Researcher: The target is an archaeal RelE/ParE family toxin from a type II toxin-antitoxin system, and the binder is a nanobody, numbered sequentially along its chain.

Target: MTFTVTLASQPRKFIKKLSEPNLARVFKKLDALSSNPLPKGAKIVEGRREKTYRVRAGDIRILYTVFWEEKVVLISIIDRRPTAYR

Starting nanobody: QVQLQESGGGLVQAGGSLRLSCAASGSGPRFLASGWYRQAPGKLRELVAAINSDGNTYYADSVKGRFTISRDNAKNTVYLQMNSLKAEDTAVYYCNALWDSGSLWQLYWGQGTQVTVSS

Co-folded model of the target and the binder:
């Protein structure tokens, strides 16, 4: 089953700046989400109205919502994990 | 709706070259990023090359120096130039791309093109 991966405004800006190795890591993860939106390691993000999942691509986190009937994965955030106490 | 169509595959002798094309159909799409993947029988699909709108690229170690990814924004097309082909490059090659389809950017996949390298 194949899901349509869509991106909000912030993820589009993030992807434009990516270089090796993060370009490959993010691209591979988006591909994986299109095939299976709940891969091993996906976690629920607490405290959100919409059910939001988080996966990682190296030190990059990807937050997304799944619309199961429409077969859509909406990527809302892609960013680097904060370094502790930055 | 955007559709991606791969072309340029076929049978080629080892040492030869092929240029794969991934053309997006539809009005007014804007490119964000694209990748070429390949899958040989019994193997997992692997990312071979990728490029984003700023021109940053990625190549798998197995193809570095032999393959070049590029794009032509006027034609909404992404290319994979494959030189010095080896039998190990035999696979179905798939492209994907993040294209603007209106108010959202979506990841689209092509249906694949066969590349067969004979010795």
């Amino acid at each position: 089953m194949t899901f349509t991966v869509t991106l909000a405004s912030q993820p589009r800006k993030f992807i434009k700046k990516l270089s090796e190795p993060n370009l490959a890591r993010v691209f591979k993860k988006l591909d994986a989400l299109s095939s299976n939106p709940l891969p091993k390691g996906a976690k629920i993000v607490e405290g959100r109205r919409e059910k939001t999942y988080r996966v990682r691509a190296g030190d990059i986190r990807i937050l997304y919502t799944v619309f199961w009937e429409e077969k859509v994965v909406l990527i809302s955030i892609i960013d680097r994990r904060p370094t502790a106490y930055r | 709706q955007v559709q991606l169509q791969e072309s340029g595959g076929g049978l080629v002798q080892a040492g030869g070259s092929l240029r794969l094309s991934c053309a997006a159909s539809g009005s007014g799409p804007r490119f964000l990023a694209s990748g070429w993947y390949r899958q040989a029988p019994g193997k997992l699909r692997e990312l071979v090359a990728a490029i984003n709108s700023d021109g940053n690229t990625y190549y798998a170690d197995s193809v570095k120096g032999r393959f070049t990814i590029s794009r032509d924004n006027a034609k909404n097309t992404v290319y994979l130039q494959m030189n010095s082909l080896k039998a190990e490059d035999t696979a179905v090659y798939y492209c994907n791309a993040l294209w603007d389809s209106g108010s959202l950017w979506q990841l689209y996949w092509g249906q694949g093109t066969q590349v067969t390298v004979s010795s």

How does it sit?

Modeller: All structures and outcomes here are computed, not measured. Nanobody framework residues Y37 and L47 lie against target F27, while R45 forms a salt bridge with target D31. In CDR1, L32 touches target R12, I15 and K16. In CDR2, N52 hydrogen-bonds to the target backbone at I15, K16 and L18. In CDR3, W105 and L107 pair backbone to backbone with target strand residues L7 and V5. Each variant is compared with the reference, the best design so far.

Researcher: What does A33L do in CDR1?

Modeller: It ranks about level with the start, which remains the reference. Alanine touches target F27, and leucine also reaches I15 and L23. Meanwhile target D31 trades its salt bridge with nanobody R45 for a hydrogen bond with Y37, so gains and losses may cancel.

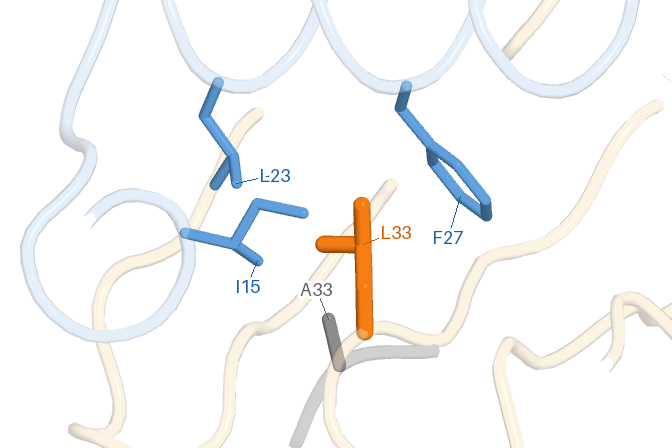
A33L beside target I15, L23 and F27, with the old side chain gray, the new one orange and target residues blue. Throughout, dashed lines are the polar contacts of just the one model drawn; a bond that most other predictions lack is treated as absent in the text.

Researcher: And L98I, D100E and S103D together in CDR3?

Modeller: This variant scores far above the start and becomes the reference. I98 keeps leucine's contact with target L7 and adds F27, while nanobody D54 gains a salt bridge to target K16. Neither E100 nor D103 steadily touches the target. Better hydrophobic packing may contribute, but no single mutation can be credited.

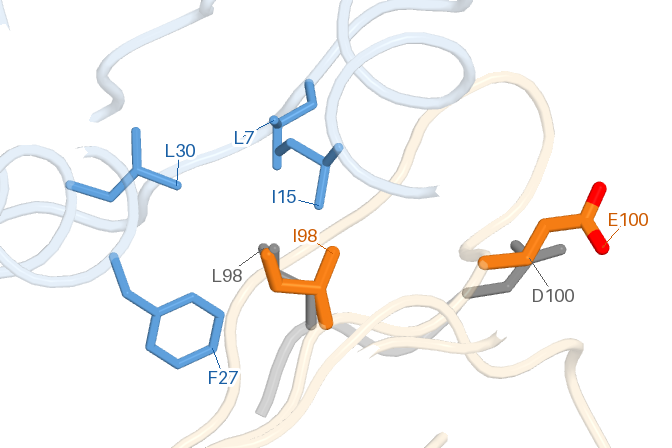
L98I and D100E with target L7, I15, F27 and L30.

Researcher: What about I51F and N52M in CDR2, with Q106S in CDR3?

Modeller: They rank far lower. Methionine rests on target I15 and L23 but cannot make asparagine's hydrogen bonds to the backbone, and the D54 salt bridge disappears. F51 has no steady contact, and S106 hydrogen-bonds to target T6. The lost CDR2 bonds are a plausible cause, though not isolated here.

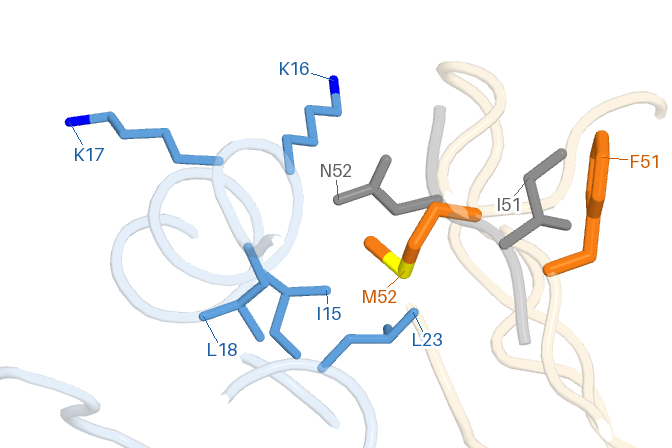
N52M and I51F near target I15, K16, L18 and L23.

Researcher: How does S34T fare in CDR1?

Modeller: It underperforms in silico. Serine and threonine both merely graze target F27, and nanobody W105 stops packing against target L7. The local contacts don't explain the drop.

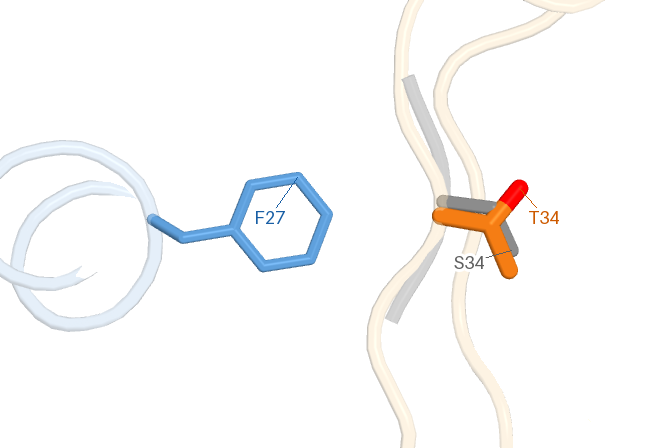
S34T beside target F27.

Researcher: And N56Y in CDR2?

Modeller: The modelled interaction gets weaker. Tyrosine still lies against target L18 and S19 but loses asparagine's hydrogen bond to the L18 backbone. That suggests a well-placed amide matters more here than extra surface.

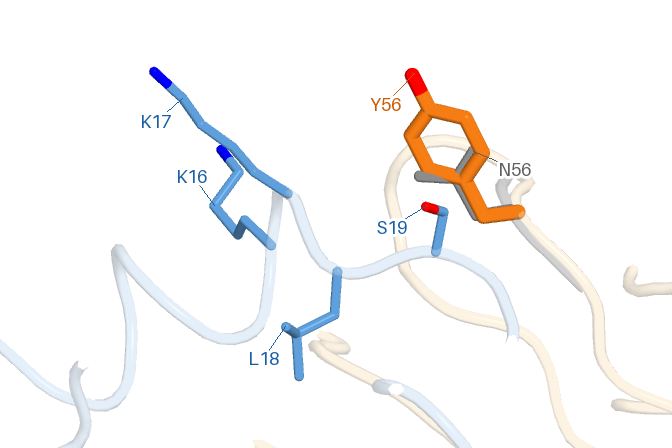
N56Y with target K16, K17, L18 and S19.

Researcher: What happens with N52R?

Modeller: It scores far below the reference. Arginine keeps the hydrogen bonds to the target backbone at K16 and L18 but misses I15, and nanobody D54 loses hold of target K16. The long, positive side chain probably disturbs a site that suits a compact amide.

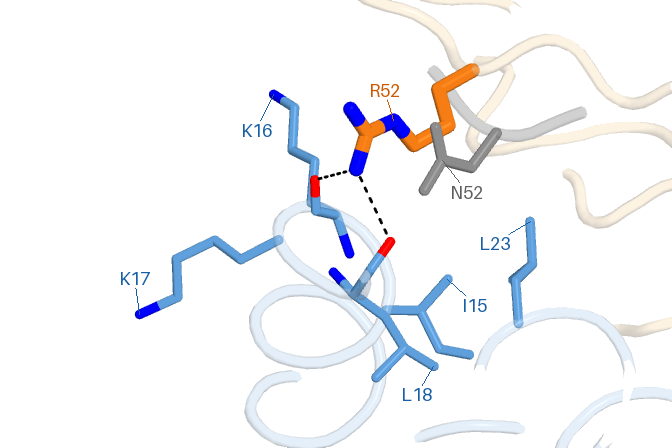
N52R with target I15, K16, L18 and L23.

Researcher: How about S53V and N56D in CDR2, plus L104K in CDR3?

Modeller: That variant ranks much lower. V53 sits more firmly on target K16, and K104 on target T6. Aspartate, however, cannot donate a hydrogen bond to a backbone carbonyl, and position 56 loses its bond to target L18. The N52 bond to target I15 and the D54 salt bridge also go. The blame can't be divided among the mutations.

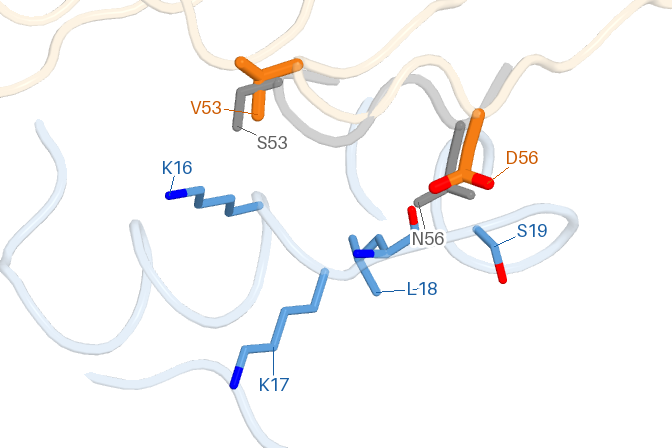
N56D and S53V with target K16, K17, L18 and S19.

Researcher: What does N52W give?

Modeller: It underperforms by a wide margin in silico. The complex has no reliable predicted arrangement, so new contacts can't be described. Presumably the bulky ring doesn't fit where asparagine meets the target backbone.

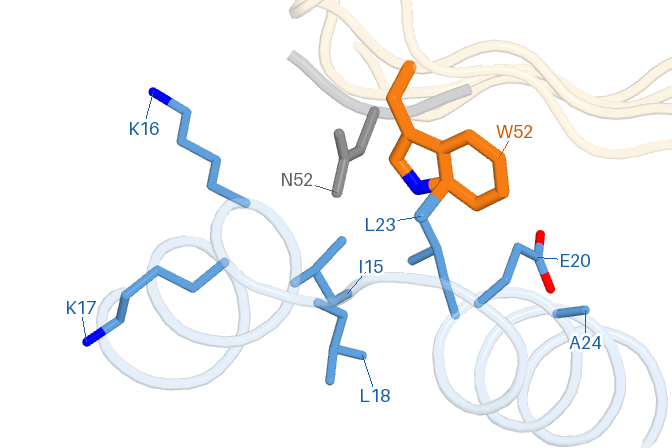
N52W near target I15, K16, L18 and L23.

Researcher: And Y58I in CDR2?

Modeller: The modelled interaction gets much weaker. Isoleucine keeps tyrosine's contacts with target E20 and A24 and adds L23, but the D54 salt bridge goes and nanobody N96 leaves target F27. Its branched shape may sit awkwardly against this helix.

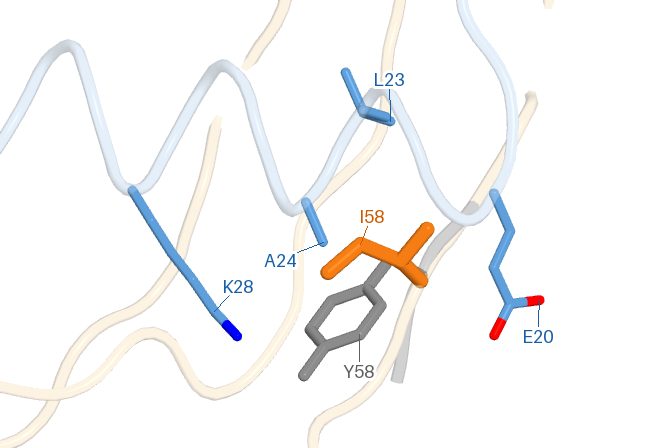
Y58I with target E20, L23, A24 and K28.

Researcher: What about S53R?

Modeller: It scores below the reference. Arginine rests on target K16, which serine only brushes, and nanobody D54 exchanges its salt bridge to that lysine for a backbone hydrogen bond. A positive neighbour may interfere with the charge pair.

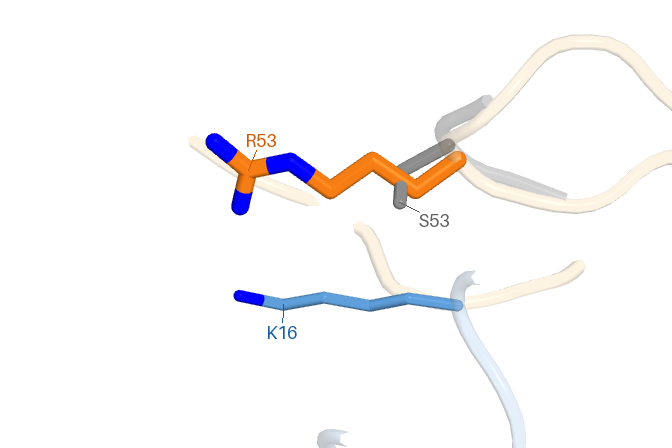
S53R beside target K16.

Researcher: How does N96Y do in CDR3?

Modeller: It ranks lower. Tyrosine touches target F27 as asparagine does, but nanobody Y37 no longer packs there. The new ring may simply crowd out an existing partner.

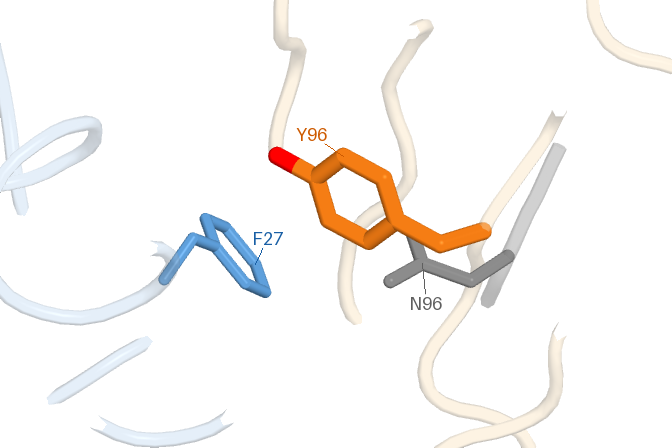
N96Y beside target F27.

Researcher: What if L32H, N52D and W105V come together, one in each CDR?

Modeller: The variant falls far below the reference, and its placement is too uncertain to read. It replaces the leucine on target I15, the amide bonded to the target backbone and the tryptophan on target L7 and R12. Any of these changes could be responsible.

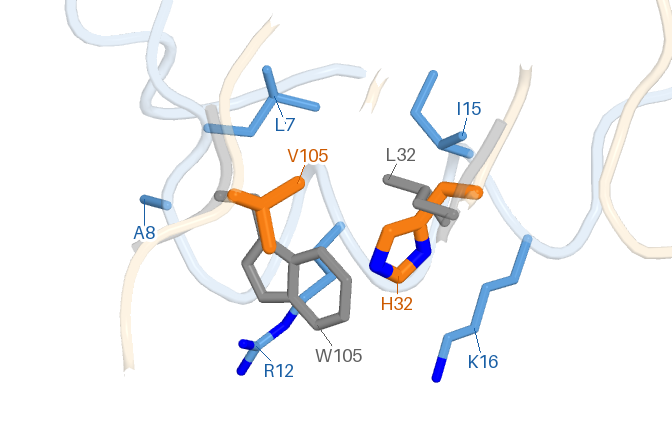
W105V and L32H with target L7, R12, I15 and K16.

Researcher: And S34R?

Modeller: It ranks far lower. Arginine, like serine, hardly reaches target F27. Around it, nanobody Y37 loses its packing on F27, I98 leaves target L7, and the D54 salt bridge breaks. Together with the threonine result, this suggests there is little spare room.

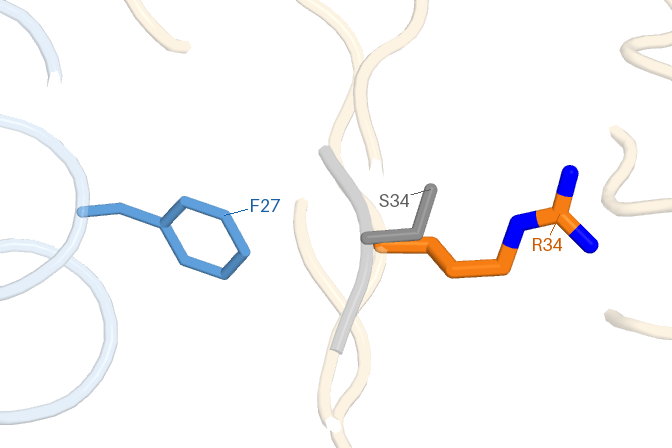
S34R beside target F27.

Researcher: What about N52W, D54E and W105I?

Modeller: They underperform heavily in silico, again without a dependable placement. N52W does that alone, so this says little about glutamate facing target K16 or isoleucine facing target L7.

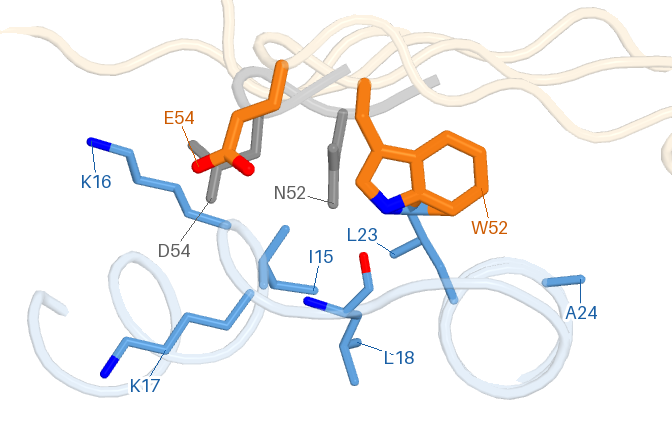
N52W and D54E near target I15, K16, K17 and L18.

Researcher: How does Q106I fare?

Modeller: It outperforms the reference in silico and is carried forward. Glutamine touches target T4 and T6, isoleucine only T6, so added contacts aren't the explanation. Beta-branched residues favor extended backbone, and isoleucine may steady the stretch between nanobody W105 and L107 that pairs with the target strand.

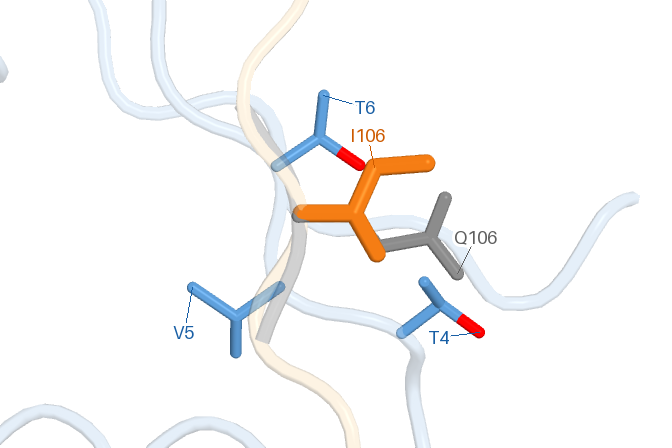
Q106I with target T4, V5 and T6.

Researcher: And S53P, D54Q and Y58S, all in CDR2?

Modeller: They score about the same, so the reference stays. P53 leans on target K16, while neutral Q54 gives up the salt bridge. S58 keeps target E20 and A24 and adds L23, and nanobody A50 reaches target F27. The effects may offset each other, but that salt bridge appears dispensable in this combination.

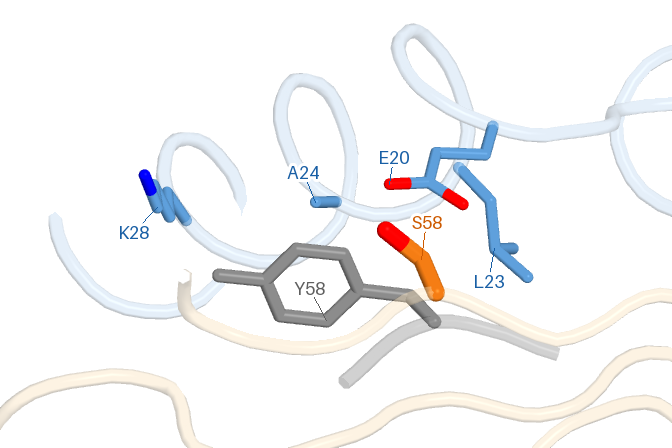
Y58S with target E20, L23, A24 and K28.

Researcher: What does Y58A do?

Modeller: The modelled interaction gets stronger, making this the reference. Alanine touches target L23 as well as E20 and A24, and nanobody A50 gains target F27. Isoleucine also reaches L23 yet fares badly, so the likelier benefit is a small side chain that lets CDR2 settle against the helix.

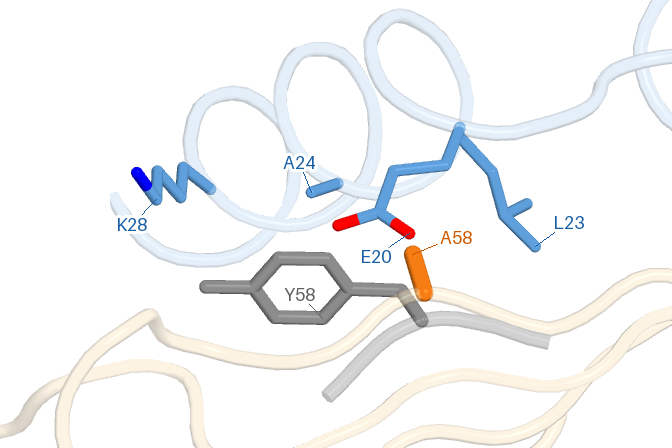
Y58A with target E20, L23, A24 and K28.

Researcher: And A58K?

Modeller: It scores far below the alanine version. Lysine forms a salt bridge with target E20 but loses L23, and nanobody Y37 loses both its hydrogen bond to the target F27 backbone and its contact with target D31. The charge pair apparently can't make up for the poorer fit.

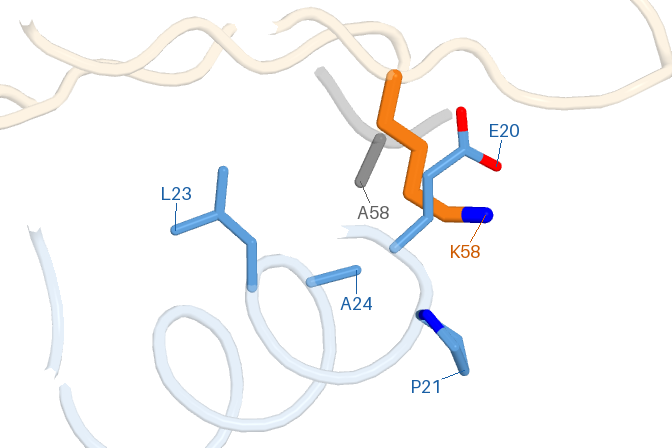
A58K with target E20, P21, L23 and A24.

Researcher: Which design is best overall?

Modeller: The one carrying Y58A, L98I, D100E, S103D and Q106I. It ranks far higher than the start, with a confidently predicted interface.

Final nanobody: QVQLQESGGGLVQAGGSLRLSCAASGSGPRFLASGWYRQAPGKLRELVAAINSDGNTAYADSVKGRFTISRDNAKNTVYLQMNSLKAEDTAVYYCNAIWESGDLWILYWGQGTQVTVSS

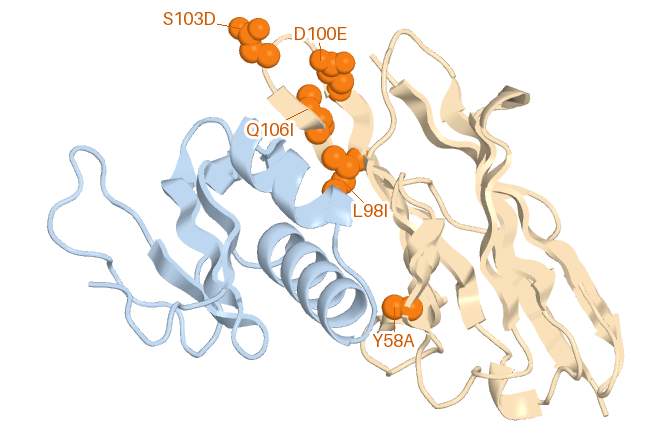
The final complex, with the target pale blue, the nanobody pale orange and side chains that differ from the start as orange spheres.

Researcher: So what does this target want from a binder?

Modeller: The predictions favor compact amides at nanobody positions 52 and 56, bonding to the target backbone from I15 to L18, and a small residue at 58 against target E20, L23 and A24. The best design covers the target's hydrophobic surface around L7, I15 and F27 with L32, A33, L47, A50, I98 and W105, while Y37 bonds to the F27 backbone. It pairs W105 and L107 with the target strand, with isoleucine favored between them. Salt bridges join nanobody R45, D54 and K64 to target D31, K16 and E20 respectively, but fit seems to matter more than any one charge pair. The predictions argue against replacing N52 or N56, enlarging S34, and placing arginine at 53, tyrosine at 96, or isoleucine or lysine at 58.